# Replacements in a minibinder against a colicin/pyocin immunity protein

The target is a colicin immunity protein / pyocin immunity protein from Actinomycetes, or possibly one domain of it.

Target sequence: MELRPELCPPVVPAQSIAELCTAIETIEGLLERGESADAAIAAFNAGTDHAYTAHDFLTYWKSRDVEDFAIEAARPALPKVENVTRDELIEIVRRIQRADDDTDYYVLLLHTNVLHPRVTDLIFYPPPELANASPEDIVDAVLSYRPIAL

Starting binder sequence: RKRFADYNYKLIADDDVVELYLEDIGISITIEKADDDTADVYVVIKDDDGTEQESPMRGSLDEDNNLKKLALMVLKFLLIRL

This is the structural model for those sequences.
């Protein structure tokens, strides 16, 4: 299934990735030397949709390369899309289970557009009732989630 | 500087099975080809008290992916979770 453009990962130009990587490495260097990075972080955030902290620059390496962090920073922080359908959610989950390029974005897209607070656990660390679940079964579990009034 | 690409994992692969093991943090990922277009993805995380969790994720196979690519993606998201 094709996804409409609003659900597709934005293309990040190679020059933007390179500039963001340079900025990220500069901030890391300041933090590693114990120098203030506050101004550099503020400038970095001002050019993005994000509010990253020093902690983010010290810990991103645990799960991703610097290029992946740069691409994330160049993309929307909360990619909310109007009227996402069940079939569209199924295709997004299918692309994740297929290990397509840009799975970071598809996971963020799911998390942003559904009510379920732990949708990634349903996919990557499922409870026994969702063991080996199809994309359809995962999406039906996601859409059946109802926050309880407190 | 530490880099994600510097993780020292062990990978064992044949035609129908991939095992990826990261001993330092106790993550084991086993992917077994199930049908022509599907795979079973088993994740075992051993914490300090010896607790392990194993709930297979469903993987999908096509011309553009392989068991190794699927294993590395799953590892990435487990490391984010931890």
């Amino acid at each position: 299934m094709e996804l409409r453009p609003e659900l597709c990962p934005p293309v990040v130009p190679a020059q933007s990735i390179a500039e963001l990587c340079t900025a990220i490495e500069t901030i890391e260097g300041l933090l590693e030397r114990g120098e203030s990075a506050d101004a550099a972080i503020a400038a970095f955030n001002a050019g993005t949709d994000h509010a990253y902290t020093a902690h983010d620059f010290l810990t991103y390496w645990k799960s991703r390369d610097v290029e992946d962090f740069a691409i994330e920073a160049a993309r929307p922080a909360l990619p909310k899309v109007e009227n996402v359908t069940r079939d569209e959610l199924i295709e997004i989950v299918r692309r994740i289970q297929r290990a397509d390029d840009d799975t970071d974005y598809y996971v963020l897209l799911l998390h942003t557009n559904v009510l379920h607070p732990r949708v990634t656990d349903l996919i990557f660390y499922p409870p026994p009732e969702l063991a080996n679940a199809s994309p359809e079964d995962i999406v039906d579990a996601v859409l059946s989630y109802r926050p309880i009034a407190l | 500087r530490k880099r994600f690409a510097d993780y020292n994992y062990k990978l064992i692969a044949d035609d129908d099975v991939v095992e990826l093991y990261l001993e330092d943090i106790g993550i084991s990922i086993t992917i077994e080809k199930a049908d022509d277009d599907t795979a079973d993805v088993y994740v075992v995380i051993k914490d300090d008290d010896g607790t392990e969790q194993e709930s297979p994720m469903r993987g999908s196979l096509d011309e553009d992916n392989n068991l190794k690519k699927l294993a590395l993606m799953v590892l990435k998201f487990l490391l984010i979770r931890l």

Every structure and binding outcome described here is computed, and none is measured.

1. The first round makes the replacement M73F in the binder's helix, where M73 rests against target I96, A99, T103 and F124. True or false: the variant is predicted to bind less tightly than the incumbent, the best design so far. True, and by a wide margin, so the starting design stays. No reliable bound arrangement emerges, perhaps because this mostly nonpolar site fits a flexible methionine too snugly to admit a rigid ring.

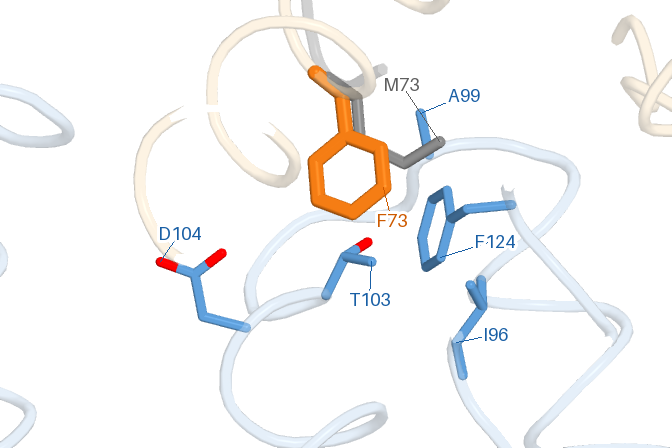
M73F is shown with target I96, A99, T103, D104 and F124, with the old side chain gray, the new one orange and target residues blue. In every panel, a dashed line is a polar contact in that particular model; the discussion ignores those that don't recur across predictions.

2. K69L replaces a helix lysine that hydrogen-bonds to the backbone of target A99 and forms a salt bridge with D101. Which is predicted to bind more strongly, the variant or the incumbent? The incumbent, by far. The variant cannot be placed on the target with confidence. A purely nonpolar side chain may be a poor neighbor for this acidic target loop.

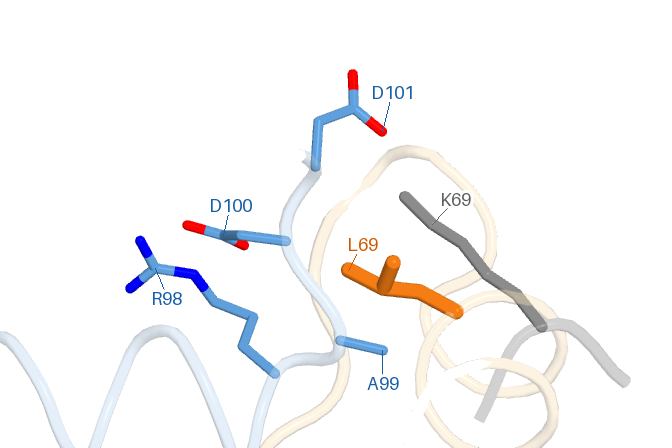
K69L, overlaid on the earlier design's pose, appears beside target R98, A99, D100 and D101.

3. N65I changes a binder loop residue that hydrogen-bonds to the backbone of target R98. Would one expect the variant to bind less well than the incumbent? Yes, much weaker binding is expected, and no dependable complex is found. Isoleucine lacks the polar amide, but its branched shape may also distort the loop, so the hydrogen bond need not be the cause.

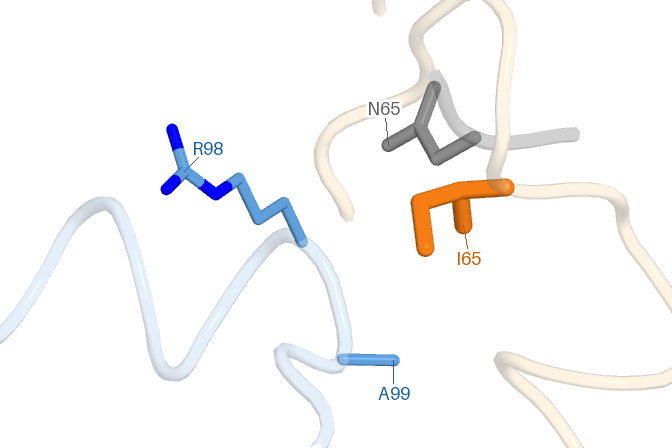
N65I is shown near target R98 and A99.

4. M73K returns to the methionine that lies among target I96, A99, T103 and F124. True or false: the variant's modelled binding is weaker than the incumbent's. True, it is far weaker, with no clear binding geometry. Lysine is long and flexible like methionine, so the likely trouble is burying a charge among nonpolar groups.

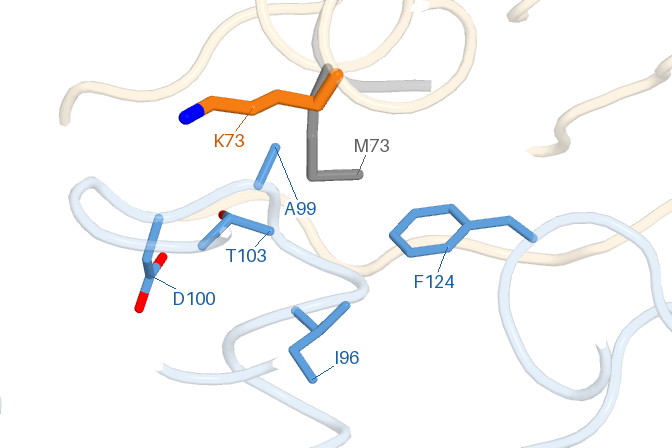
M73K is shown with target I96, A99, D100, T103 and F124.

5. M57F alters a binder strand residue that touches target Q97, I123 and F124. How does the variant rank against the incumbent in predicted binding? The incumbent is much stronger, and the variant's position on the target is uncertain. The aromatic ring is probably too broad or too stiff for the space that methionine occupies.

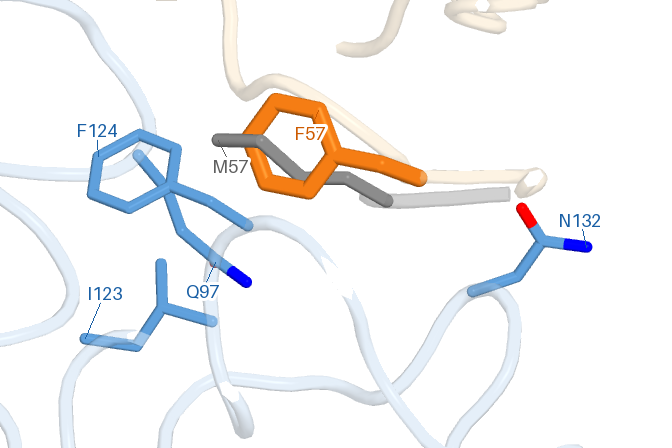
M57F is shown with target Q97, I123, F124 and N132.

6. K76D reverses the charge of a helix lysine that forms salt bridges with target D68 and D104. Should one anticipate poorer binding than the incumbent's? Yes, a large loss is predicted. There is no trustworthy structure to inspect, but an aspartate facing two target aspartates would plausibly turn attraction into repulsion.

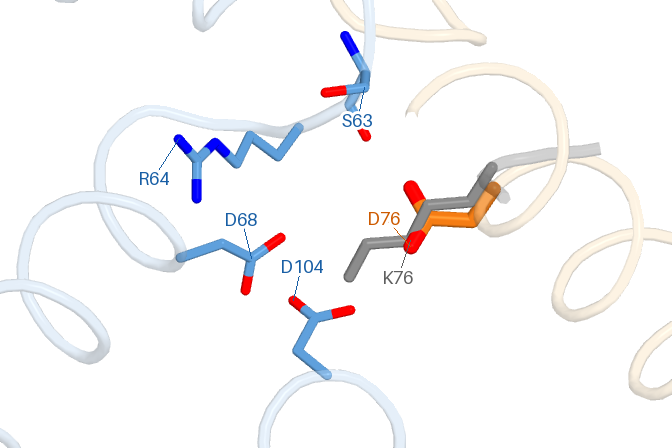
K76D, overlaid on the earlier design's pose, appears with target S63, R64, D68 and D104.

7. S60A removes the hydroxyl from a strand serine that touches target R98 and shares a backbone hydrogen bond with Q97. True or false: the variant is computed to bind less tightly than the incumbent. False; the two are roughly equal, and the replacement is not kept. A60 retains both contacts and also leans on Q97, suggesting that the hydroxyl is dispensable. Elsewhere, binder L70 meets target A99 and binder K76 meets target S63. Binder N65 loses its hydrogen bond, so losing that bond probably does not by itself explain round 3.

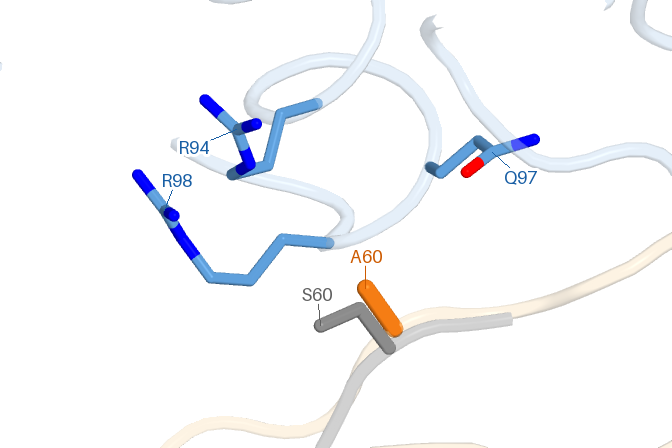
S60A is shown with target R94, Q97 and R98.

8. K76S puts a small, neutral residue in place of the lysine that pairs with target D68 and D104. Which should bind more strongly, variant or incumbent? The prediction heavily favors the incumbent and leaves the variant without a settled placement. Since serine adds no negative charge, this round and round 6 together suggest that the long, positive side chain itself matters.

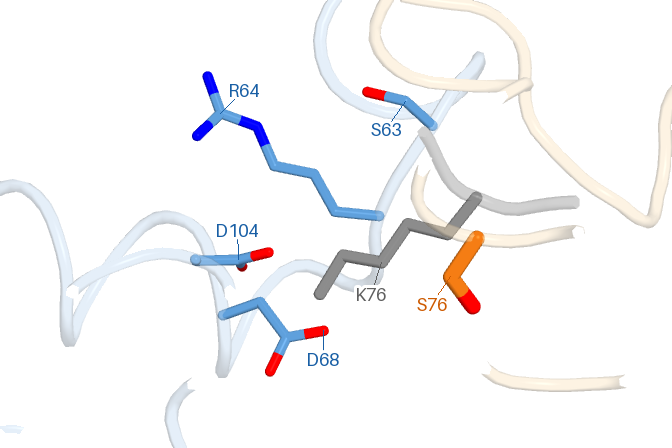
K76S, overlaid on the earlier design's pose, appears with target S63, R64, D68 and D104.

9. R58Q replaces a strand arginine that lies against target Q97, N132, A133 and S134. Would one expect weaker binding than the incumbent's? Yes, weaker binding is predicted. Q58 touches N132 and hydrogen-bonds through its backbone to Q97, but no longer reaches A133 or S134. Its binder neighbor M57 trades target I123 for P126. Reduced coverage of the target loop is a likely cause.

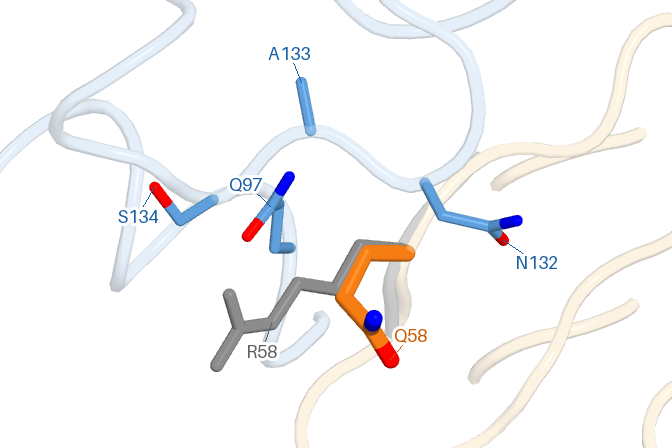
R58Q is shown with target Q97, N132, A133 and S134.

10. F4W enlarges a ring in the binder's first strand, where F4 touches target S63 and R64 and shares a backbone hydrogen bond with W61. True or false: predicted binding falls below the incumbent's. True, it is weaker. W4 keeps those contacts and adds target K62 and D65, while binder K76 and R81 settle against target S63 and D121, respectively. These added contacts do not explain the decline.

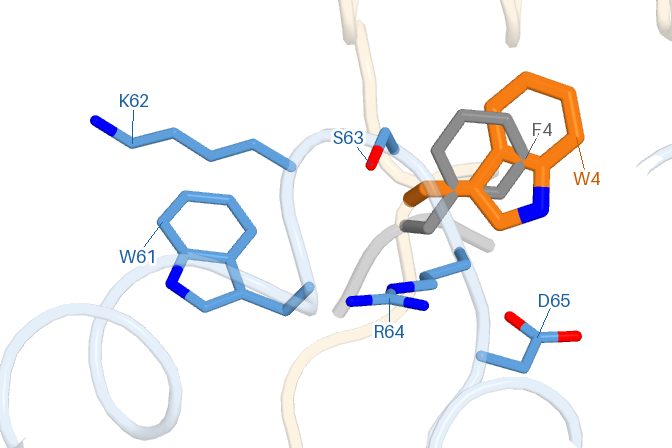
F4W is shown with target W61, K62, S63, R64 and D65.

11. F4H puts a smaller, polar ring in place of the same phenylalanine beside target W61, S63 and R64. Which ranks higher in modelled binding, this variant or the incumbent? The incumbent does. H4 keeps the old contacts and gains hydrogen bonds to target D65 and the R64 backbone, while binder Y7 loses its bond to target K62. Both alternative rings carry a polar nitrogen, so phenylalanine's shape and nonpolar character may suit the site better.

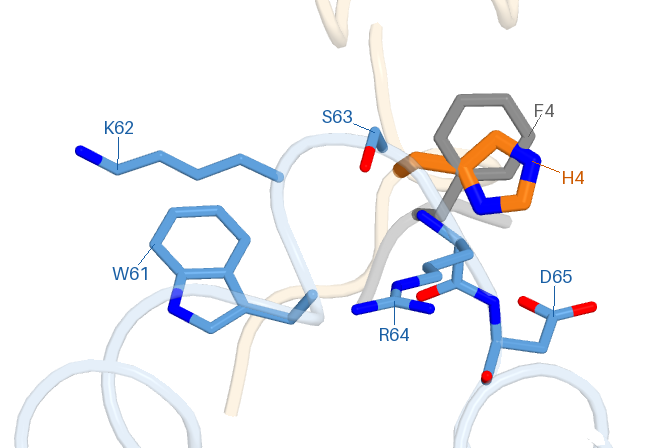
F4H is shown with target W61, K62, S63, R64 and D65.

12. R58N puts a short amide where arginine spans target Q97, N132, A133 and S134. Is the variant likely to bind less well than the incumbent? Yes, its computed binding is weaker. N58 touches only N132, binder M57 loses target I123, and binder N65 loses its bond to target R98. As in round 9, arginine's reach seems useful, though its charge may also contribute.

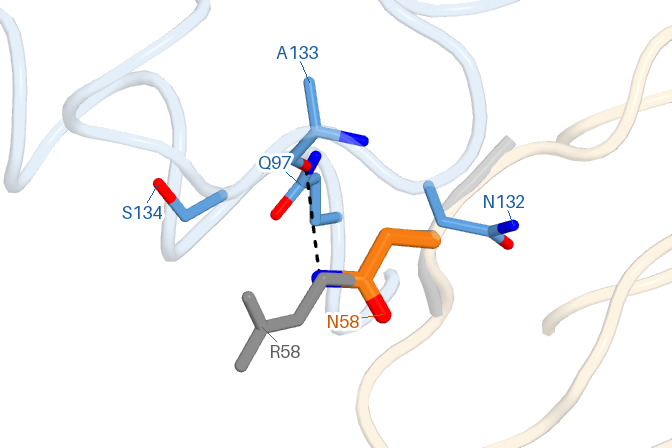
R58N is shown with target Q97, N132, A133 and S134.

13. D6G removes the side chain of a binder loop aspartate that has no lasting contact with the target. True or false: the variant is predicted to bind less tightly than the incumbent. False; it is predicted to bind more tightly and becomes the new incumbent. G6 only grazes target W61, and binder K76 now presses against target D104. Binder K2 loses its contact with W61, and binder F4 and Y7 lose their hydrogen bonds to the target. The contacts offer no clear explanation, but glycine may relax the loop, or shedding a negative charge may help against an acidic target.

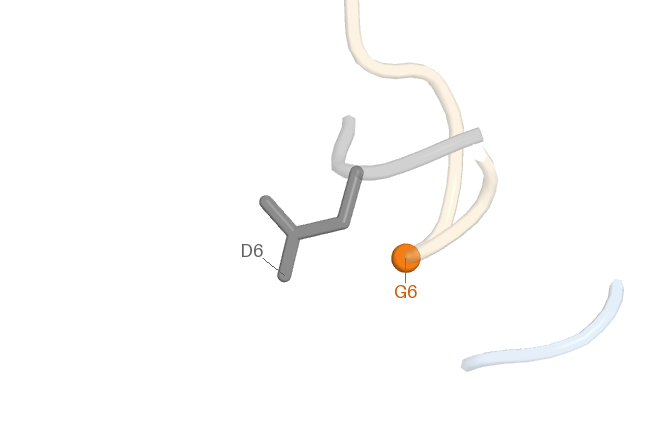
D6G is shown with no target residue near enough to draw.

14. M57L, made on the design carrying G6, replaces the methionine that touches target Q97, I123 and F124. Which is the stronger predicted binder, variant or incumbent? The incumbent, by a large margin. L57 touches F124 and P126 but leaves Q97 and I123. Binder V74 also loses target F124, while binder A5 gains target K62. Branched leucine probably cannot reach where the unbranched methionine does.

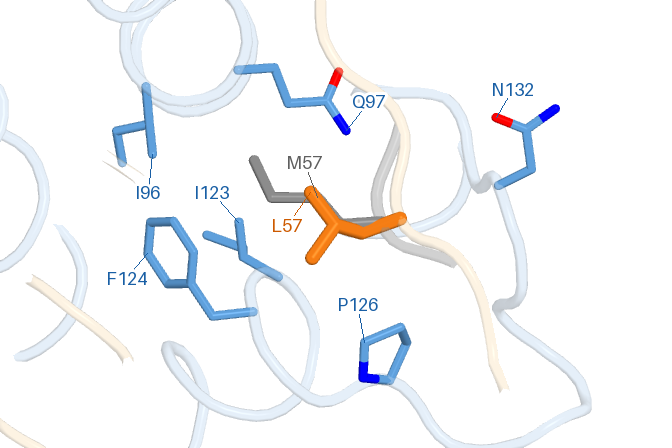
M57L is shown with target I96, Q97, I123, F124, P126 and N132.

15. S60L puts a larger, nonpolar side chain on the strand where serine touches target Q97 and R98 and pairs with the Q97 backbone. Would one anticipate weaker binding than the incumbent's? No, stronger binding is predicted, and L60 joins G6 in the incumbent. Leucine preserves the old contacts and extends to target R94 and P135. Since alanine makes little difference in round 7, the gain likely comes from reaching the proline ring and the hydrocarbon stems of the arginines.

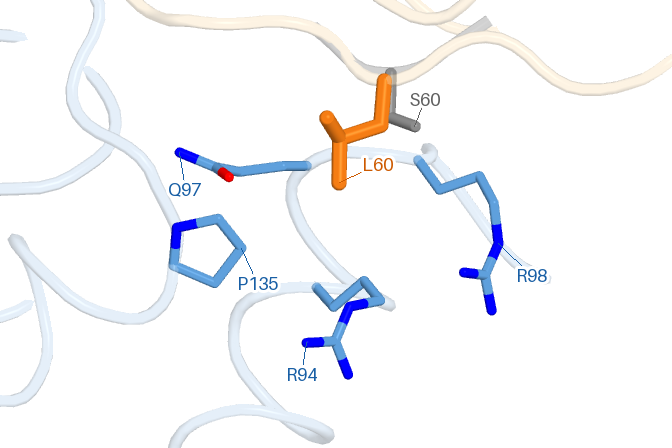
S60L is shown with target R94, Q97, R98 and P135.

16. K69Q neutralizes the lysine that bonds to the backbone of target A99 and pairs with D101. True or false: modelled binding is weaker than the incumbent's. False; it is about the same, and the incumbent stays. Q69 only brushes A99, and binder D40 loses its hydrogen bond to target N132. The salt bridge thus appears dispensable here. Set beside round 2, this hints that polarity matters more than charge, although G6 and L60 may also cushion the change.

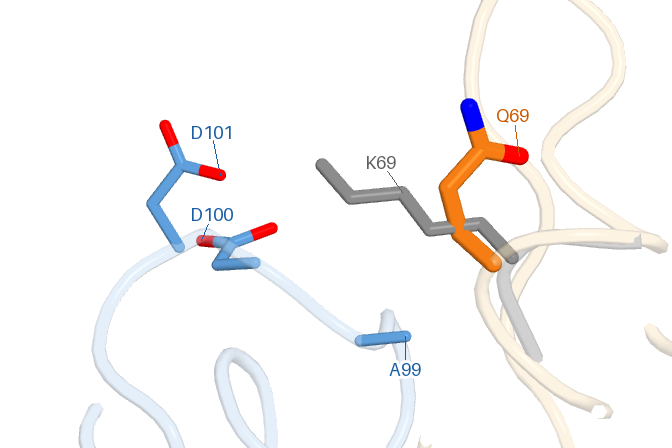
K69Q is shown with target A99, D100 and D101.

17. L70I moves the branch point of a helix side chain that rests on target R98 and A99. Which is computed to bind more strongly, variant or incumbent? Neither; they look equivalent, and L70 is retained. I70 touches only A99, and binder K69 loses its salt bridge with target D101. This again suggests that the bridge contributes little in this design.

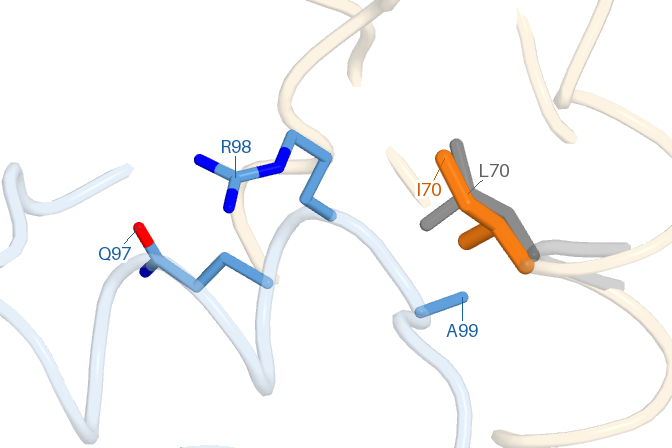
L70I is shown with target Q97, R98 and A99.

18. M57L is now made on the design carrying both G6 and L60, where M57 still touches target Q97, I123 and F124. Would one expect the variant to bind less well than the incumbent? No, comparable binding is predicted, and M57 stays. L57 touches F124 and P126, and its backbone hydrogen-bonds to target N132. Binder N66, M73 and V74 lose contacts with target R98, I96 and F124, respectively. Binder R81 presses on target D121, and binder D62 approaches the like-charged target D100. Only L60 distinguishes this variant from that of round 14, so it may anchor the strand well enough to tolerate leucine at 57.

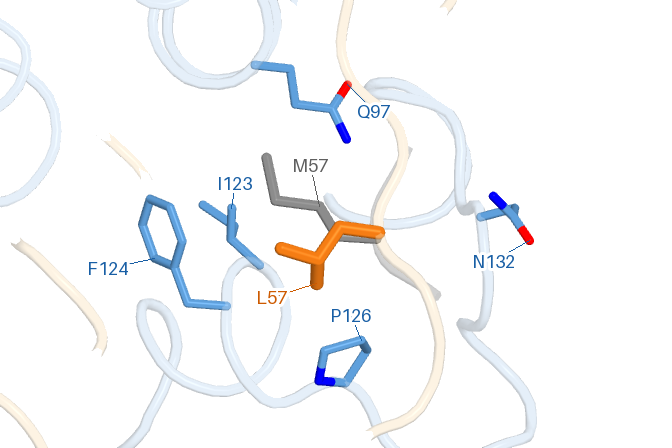
M57L is shown with target Q97, I123, F124, P126 and N132.

The best design overall carries D6G and S60L. It is predicted to bind far better than the starting design, and its interface is modelled with confidence.

Final binder sequence: RKRFAGYNYKLIADDDVVELYLEDIGISITIEKADDDTADVYVVIKDDDGTEQESPMRGLLDEDNNLKKLALMVLKFLLIRL

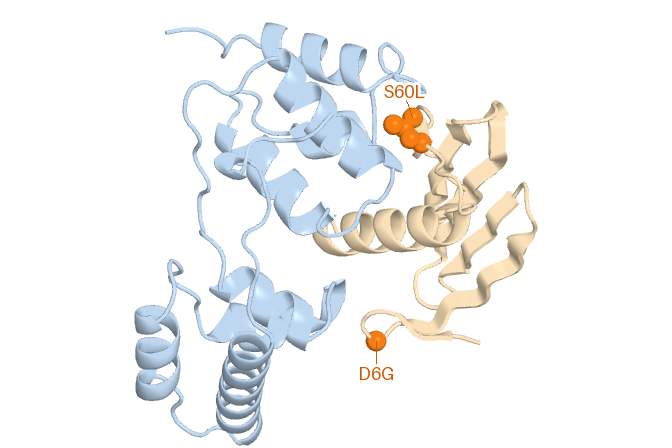
The whole final complex shows the target in pale blue and the binder in pale orange, with orange spheres marking the changes D6G and S60L.

The predictions favor a binder that meets this target with a helix and a strand. On the helix, they favor a flexible, nonpolar M73 against target I96, A99, T103 and F124, and a long, positive K76 between target D68 and D104. Binder F77 and R81 also contact the target, but their importance is untested. Position 69 accepts lysine or, in the final design, glutamine, and position 70 accepts leucine or isoleucine.

On the strand, the predictions favor leucine at 60, reaching target R94 and P135, and arginine at 58, lying along target N132 to S134. Methionine is the safest choice at 57, where leucine is tolerated only alongside L60. Elsewhere in the binder, they prefer glycine to aspartate at 6 and, as tested in the starting design, phenylalanine at 4 and asparagine at 65.

The same predictions argue against phenylalanine at 57 or 73, lysine at 73, loss of the positive side chain at 76, shorter amides at 58, isoleucine at 65, leucine at 69, and tryptophan or histidine at 4, even though those two rings add contacts.